# Packing a greasy helical groove beside a polar, charged rim

How can a small protein cover a patch that is greasy in the middle and polar at its edges? The target is a DUF4376 domain-containing protein from Pseudomonas. Its site has a nonpolar centre, with L100, F102, M103, I105 and V106 on helices and V141 nearby. Around this lie R145, which is positively charged, Q99 and Q152, which are polar, and a loop from R115 to D120 that carries two acidic residues and exposed backbone. A binder must fill the centre without leaving the rim's polar groups unsatisfied.

Target sequence: MDEIYEIEGGYWTGRKSEIGEEDGAPSGWTRKAPPEVSGSIELPWVDKAENRPEVIALPISPDQVDAERNRRIDAGVEFNGKMYQSGQSDRENIAGAAQLAFMAIVSGAQAGDLRWADPDSDYVWIASDNSLVPMDAQTVVELGRAAAAEKQALIFAARTLKDMDPIPVDYTDDKWWP

The binder is a 66-residue minibinder with three helices.

Starting design: SEAAAERIERLKELQRRLIEAMPEEERREYARLQWAFFNEPGTPEKAARIFRRMVAILRARLRALQ

A model of the two together, with the target as the first chain:
């Protein structure tokens, strides 16, 4: 029994079947297995003109670029020599803290004042390495700015990639990202 | 802490009151400045100018409420 692969529009549909070793493949099916492609997605292909195998480069989709963007957004924010977590809840916490810190500055919080949020204890942020980082209100505002700027830079880098034709197969390479 | 929660709530309430006290034109300017400060690329000097303008707007409203 040989494996056969269903092909539509020159691509594997994801369906497989079996056929006798001496049987001809039905219309729309081929014995030629999809080639291994670089990257995280394996897509089907077929030799459209000849009996020779051909590697058809699978196009990188905009959704793949968006997934890489989101992975990088969630991978943390570098700020003042430390990494801080930047998942969705972390970004919400950073934005909220930055807004409060900004209002504390408006209300007279001074540089070096670690008690701007809690008069009874220093304000600290937990870095990704679990260290406790004391922050005055000015520093929290700058953390919020750094997090938002990094996210924006990643969004624009992803837009640049998605506007390319074709989207580069090496789109995950750091050279494409800030 | 209970003291931290009270201060945080006071800061949130103050922000809401100051924004609500802005004339519509000033509110639009403030919203644009806030977006630019956190989202636009720029030099530290540009960021400082935007920051100072935002603070000036809010402190003017704060004085008017007092």

Every structure and ranking here is computed; no experiment has tested whether any of these designs binds. Each variant is compared with the current lead, which at first is the starting design.

## The F102 patch and the D118 edge

What happens when variant 1 combines G42T, in the loop before helix 3, with L58M, in helix 3?

Result: The modelled interaction gets stronger, and both substitutions enter the current lead. L58 packs against the target's F102 and V106; M58 keeps both and adds M103, perhaps because methionine is longer and more flexible. T42 touches target R145 only lightly, as G42 did. Binder residues Y30, F51 and R59 also gain packing, so the credit cannot be divided.

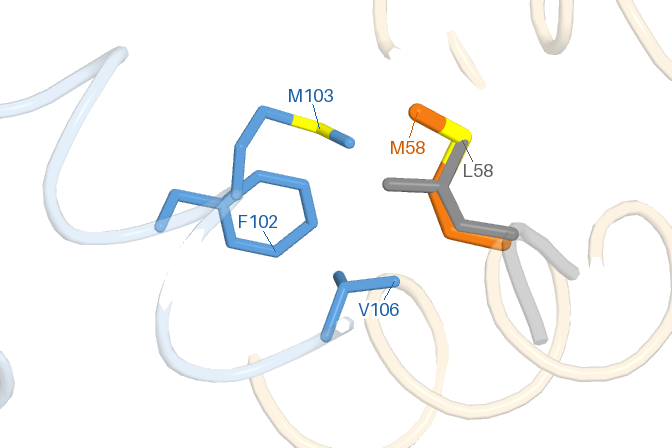
L58M with target residues F102, M103 and V106; the old side chain is gray, the new one orange and the target blue. Dashes in these pictures mark polar contacts in a single prediction; some don't hold up in repeat predictions, and the text doesn't count them.

Does variant 2 gain from A4N and L14M, both in helix 1, together with F37Y in helix 2?

Result: It ranks far lower, and the lead is unchanged. M14 still packs on the target's M103, and Y37 keeps its contacts with V141 and R145. N4, however, loses A4's packing on D118, and nearby S1, A3 and R7 each lose a contact with the target loop. The damage gathers around position 4, which hints at A4N without proving it.

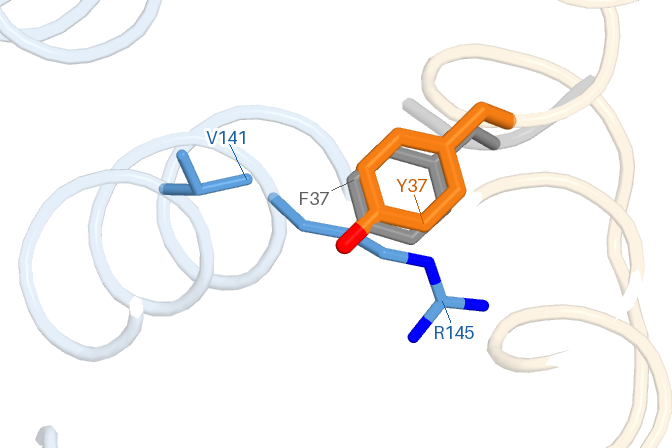
F37Y beside target residues V141 and R145.

How does variant 3 fare with A3Q and L11I in helix 1 and Y30M in helix 2?

Result: The modelled interaction gets weaker, so none of the three is kept. Each position gives something up: Q3 only grazes P119, where A3 packed; I11 holds M103 but drops A104; and M30 loses Y30's packing on F102. Losing the aromatic ring beside F102 may matter, but the three effects are not separated.

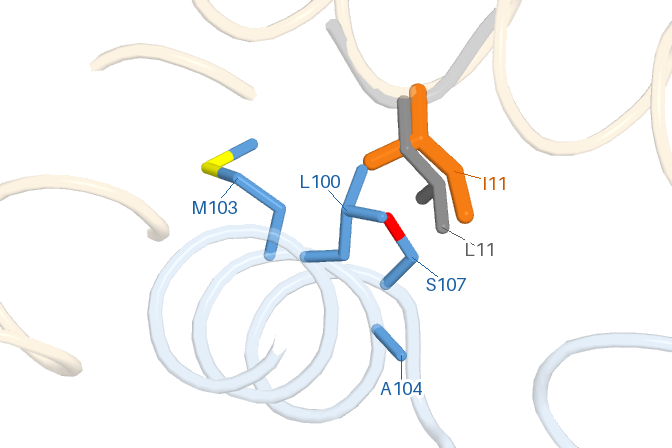
L11I near target residues L100, M103, A104 and S107.

What do A4G in helix 1, N39G at the end of helix 2 and R52P in helix 3 do together in variant 4?

Result: This one ranks higher, and all three substitutions are carried forward. G4 makes only light contact with the target loop, yet S1 now forms a backbone hydrogen bond to D118 and another hydrogen bond to D120. Glycine's small size may leave room for this. F37 loses a backbone hydrogen bond to R145. Position 39 barely touches the target and position 52 not at all, so the contacts do not show what those changes contribute.

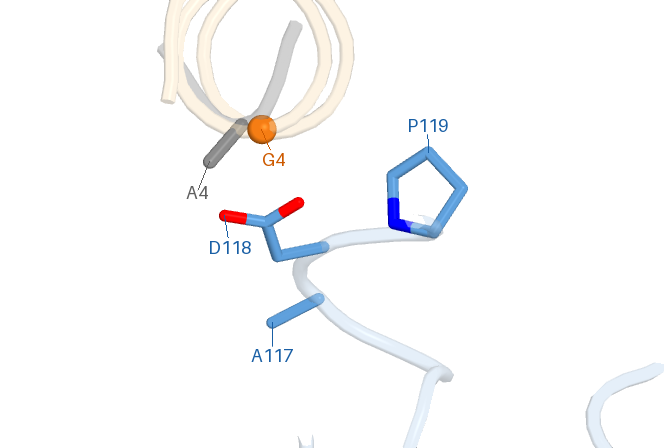
A4G with target residues A117, D118 and P119.

## The V141 and R145 side, and the groove by L100

Can variant 5 replace two aromatic residues, with F37H in helix 2 and F51L in helix 3?

Result: The modelled interaction gets weaker, and both phenylalanines stay. F37 packs on the target's V141 and R145, while H37 only brushes V141. L51 keeps F102 and V141 but loses I105. A likely reason is size: both replacements are smaller than phenylalanine and fill less of the site.

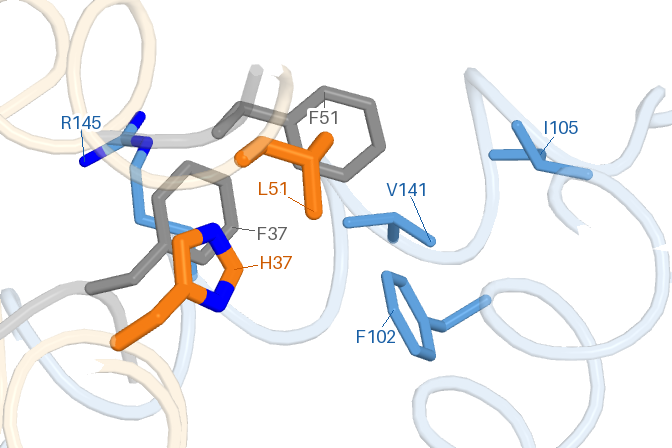
F51L and F37H around target residues F102, I105, V141 and R145.

What follows from I8V in helix 1 with E40G and P41I in the loop after helix 2, as variant 6?

Result: Predicted binding improves, and the lead takes on all three. V8 still packs on L100 but gives up A117, and I41 keeps Q152 while losing F156. The gains lie elsewhere: T42 and T43 make backbone hydrogen bonds to R145, and F38 reaches F102. Glycine at 40, with proline gone from 41, may let the loop adapt, though the variant cannot separate these changes.

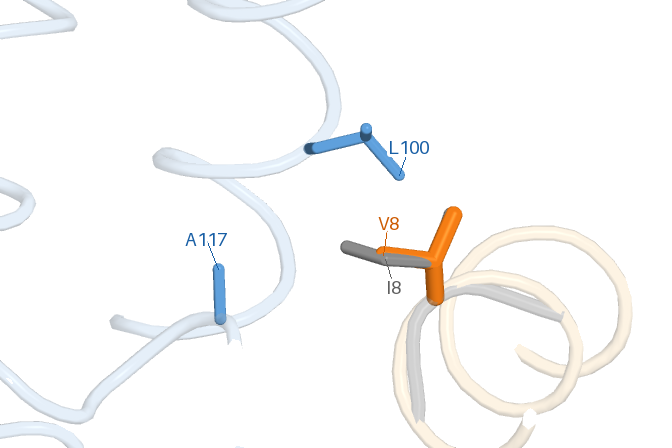
I8V close to target residues L100 and A117.

Does variant 7 tolerate K12E in helix 1, Q34L in helix 2 and I41T in the loop?

Result: It ranks lower, and the current lead stands. E12 merely grazes L100, where K12 packed, and T41 loses Q152. Q34 hydrogen-bonds to the target's Q99; L34 cannot, because its side chain is purely hydrocarbon. Contacts from F38, T43 and A47 also disappear, so the blame is shared.

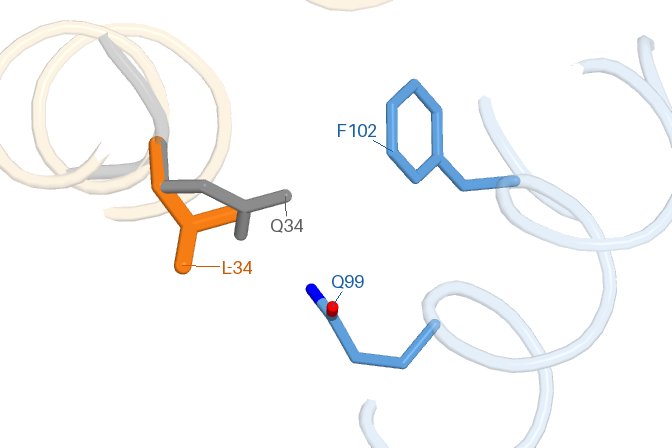
Q34L by target residues Q99 and F102.

Where does variant 8 land with L11F and L18Y in helix 1 and Y30S in helix 2?

Result: Far below the lead, which does not change. F11 packs on M103 and A104 just as L11 did. S30, by contrast, loses F102, probably because serine is too small and polar to replace a tyrosine ring there. Y18 gives up a light touch on M103, and Q34 loses its hydrogen bond to Q99.

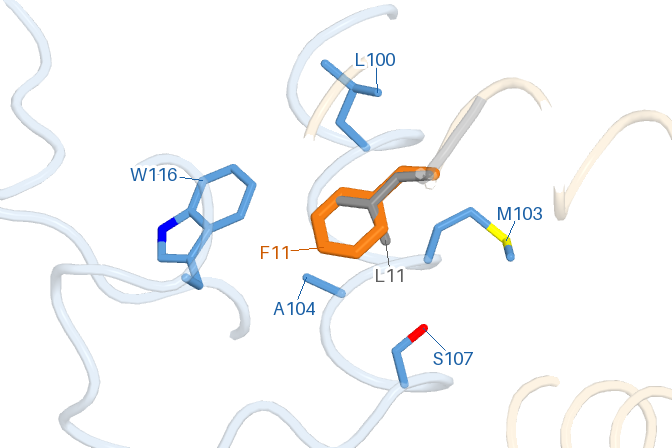
L11F among target residues L100, M103, A104, S107 and W116.

And if L11F is paired instead with F37V in helix 2, as in variant 9?

Result: The modelled interaction is again weaker, and neither substitution is adopted. F11 once more matches L11's contacts. V37 holds R145 but loses V141, which fits valine's smaller side chain, and the backbone hydrogen bonds from T42 and T43 to R145 vanish. The contacts point more to position 37 than to 11, but L11F is never tried alone.

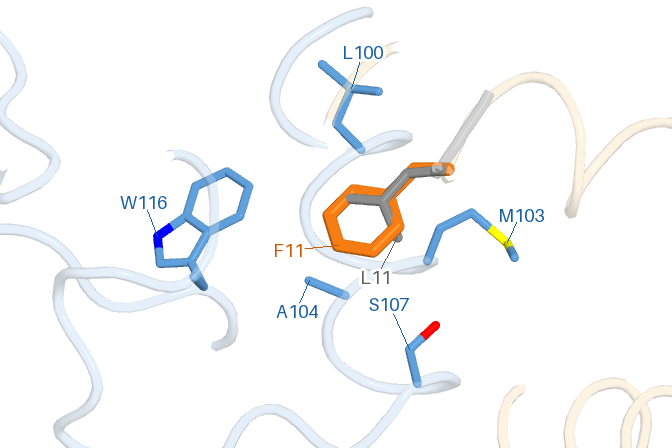
L11F, here from the pairing with F37V, near target residues L100, M103, A104, S107 and W116.

## The R115 to P119 loop and the central helices

What does variant 10 show about R7L in helix 1 and F38M in helix 2?

Result: It ranks lower, so R7 and F38 remain. The side chain of R7 hydrogen-bonds to the target's backbone at R115 and W116 and packs on A117 and P119. L7 keeps only A117, as leucine has no polar group to offer. M38 holds F102 but drops A98 and V141, so both positions lose contacts.

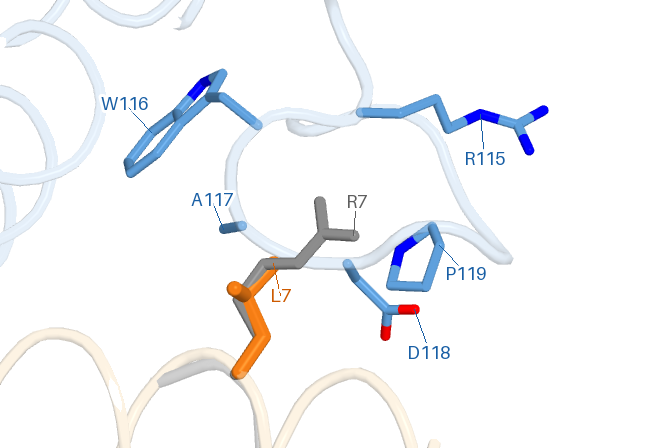
R7L facing target residues R115, W116, A117, D118 and P119.

Can variant 11 carry G4A in helix 1, F37L in helix 2 and R59H in helix 3?

Result: The modelled interaction becomes far weaker, and the lead is kept. A4 packs on D118 again, but S1 loses its backbone hydrogen bond to D118 and its hydrogen bond to D120. L37 drops V141. H59 still bonds to the backbone of V106 but no longer to that of I105, perhaps because histidine is shorter than arginine. No single change can be blamed.

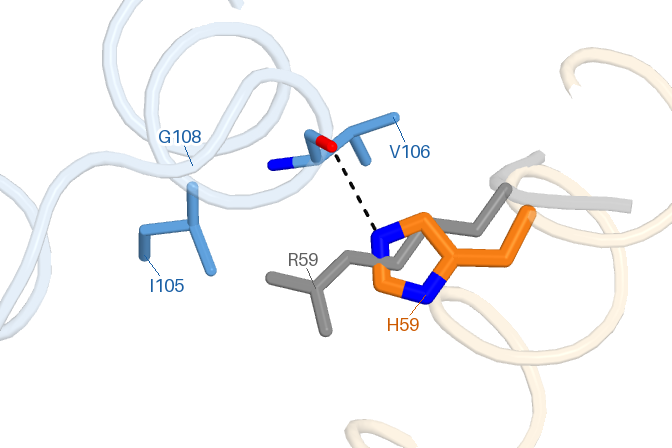
R59H beside target residues I105, V106 and G108.

What is the effect of G39S, P44N and F51W in variant 12, at the end of helix 2 and in helix 3?

Result: Essentially level with the current lead, which stays as it is. W51 makes the same contacts as F51, with F102, I105 and V141, as one large aromatic replacing another plausibly would. N44 gains a hydrogen bond to R145, and F37 and T42 gain one each to the same residue, but V55 loses F102. The added bonds bring no predicted advantage.

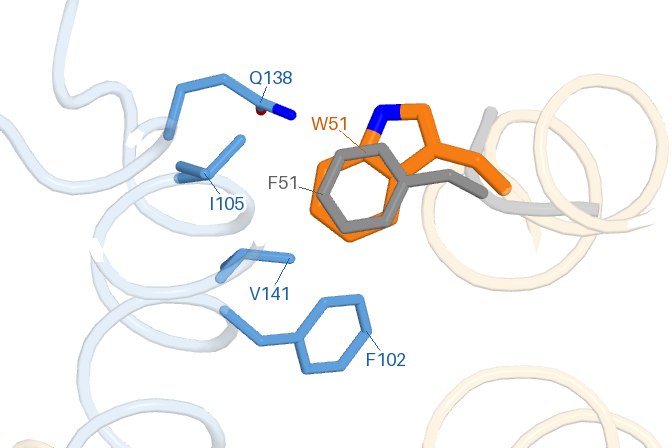
F51W with target residues F102, I105, Q138 and V141.

How does helix 3 respond to A47Q, M54L and V55Y in variant 13?

Result: The variant ranks lower, and nothing is carried forward. Q47 adds A149 to R145, and L54 still packs on F102. Y55 leaves F102 for I105 and V106, possibly because tyrosine is much bulkier than valine. Farther off, R7 and Q15 each lose a hydrogen bond and Y30 loses F102, outweighing several new contacts.

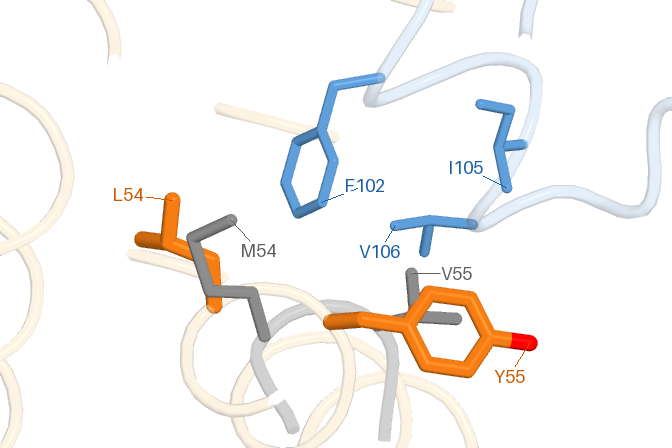
V55Y and M54L around target residues F102, I105 and V106.

## Helix 1 and its neighbours across the site

Do larger side chains help helix 1 in variant 14, with G4L and L11W?

Result: Predicted binding weakens, and both are dropped. W11 actually touches more, adding L100 and W116 to M103 and A104, and L4 packs on A117. Meanwhile S1 loses both hydrogen bonds to D118, and A3 loses P119. Bulk at position 4 may crowd that edge, though W11 could also contribute.

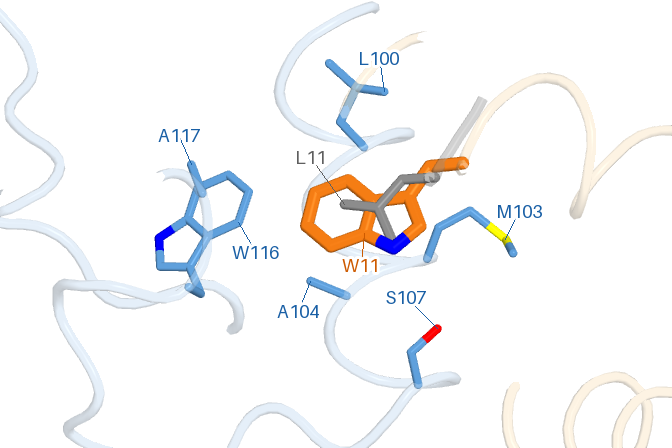
L11W surrounded by target residues L100, M103, A104, S107, W116 and A117.

What becomes of variant 15, with L14M in helix 1 and Y30K in helix 2?

Result: It falls far below the lead, and the model is too uncertain for its contacts to be read. In the lead, L14 packs on the target's M103 and Y30 on F102. Lysine's positive charge is a poor match for the nonpolar F102 patch, a plausible but unproven cause.

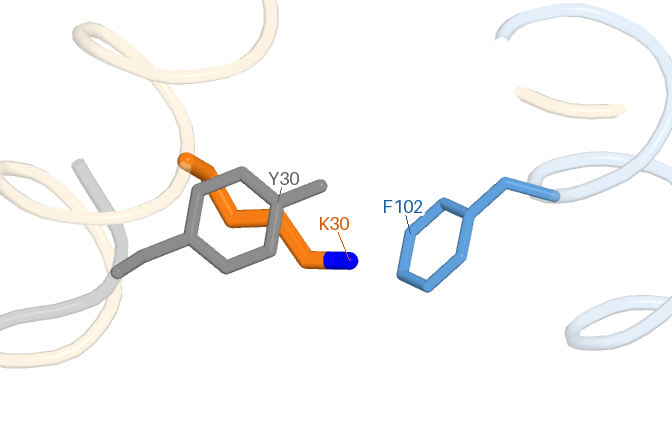
Y30K at target residue F102.

Will variant 16 accept G4Y in helix 1, Q34L in helix 2 and M54W in helix 3?

Result: The modelled interaction is far weaker, and the lead holds. Y4 packs on A117 and D118, but S1 loses hydrogen bonds to D118 and D120, consistent with crowding by the large ring. L34 again forfeits the bond to Q99. W54 stays on F102, while F38 leaves it.

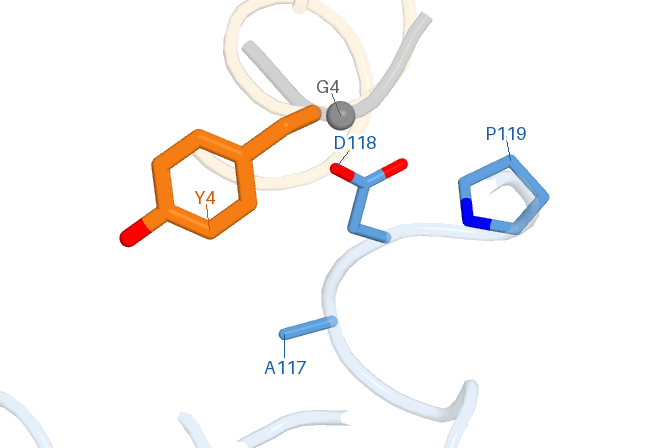
G4Y by target residues A117, D118 and P119.

Is charge alone enough at position 7, when variant 17 joins R7K in helix 1 to M54Q in helix 3?

Result: This pair ranks far lower, again with no dependable placement, so R7 and M54 stay. Lysine keeps the positive charge but not arginine's larger polar head, which makes two backbone contacts in the lead. Q54 also puts a polar group where M54 packs on F102. Either could be at fault.

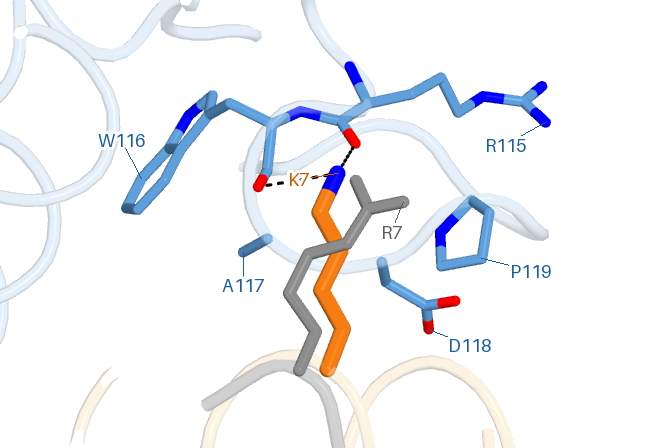
R7K near target residues R115, W116, A117, D118 and P119.

What do L11M in helix 1, Q34V in helix 2 and G40I in the loop bring to variant 18?

Result: A lower ranking, with the lead unchanged. M11 gains L100 while keeping M103 and A104. V34, unable to hydrogen-bond through its side chain, loses Q99, and I40 keeps only a light touch on Q152. F38 leaves F102, and T43 loses its backbone bond to R145.

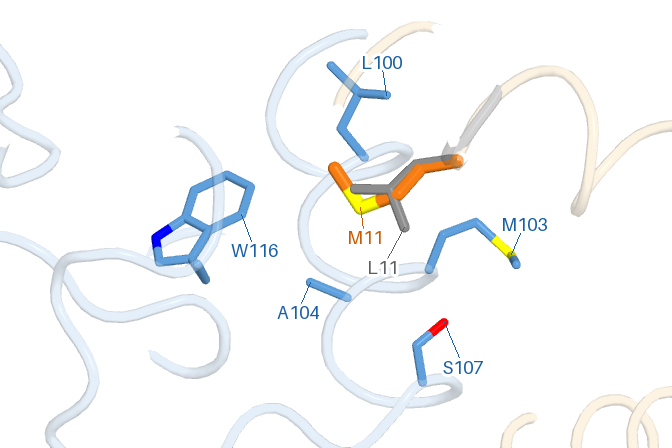
L11M with target residues L100, M103, A104, S107 and W116.

The best design overall is therefore the lead from variant 6. It carries G42T, L58M, A4G, N39G, R52P, I8V, E40G and P41I, and is predicted to be far better than the start.

Final design: SEAGAERVERLKELQRRLIEAMPEEERREYARLQWAFFGGITTPEKAARIFPRMVAIMRARLRALQ

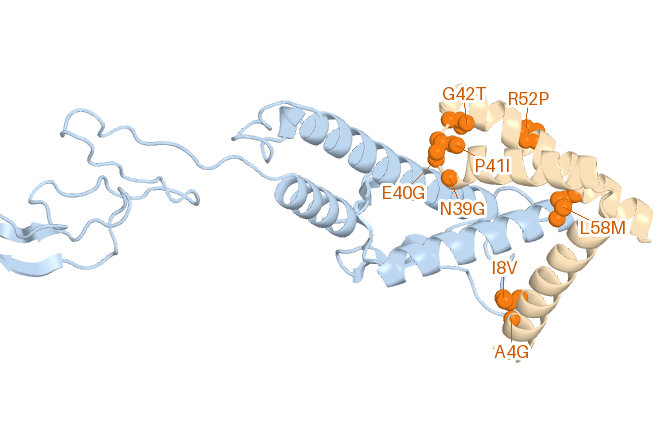
The whole final complex, with the target pale blue, the binder pale orange and the side chains that differ from the start as orange spheres.

## What this target wants from a binder

The predictions favor a nonpolar core against F102, M103, I105, V106 and V141. Phenylalanine suits position 37, where tyrosine, histidine, valine and leucine all appear in weaker variants. At 51 a large aromatic seems to serve: tryptophan sits in a variant level with the lead, leucine in a weaker one. Y30, M54 and M58 cover F102, and L11 covers M103 and A104. Extra contacts at 11 bring no predicted gain.

At the rim, the predictions favor arginine at 7 and 59 for the target's backbone, glutamine at 34 for Q99, and a slim glycine at 4 that leaves S1 free to reach D118 and D120. The loop at 40 to 43 appears to work best when it can offer backbone hydrogen bonds to R145.

What to avoid, on these predictions, is bulk at position 4, small or charged residues facing F102, and purely nonpolar side chains at 7 or 34. Nearly all of this comes from combined substitutions, so each lesson is a lead to test singly, not a settled rule.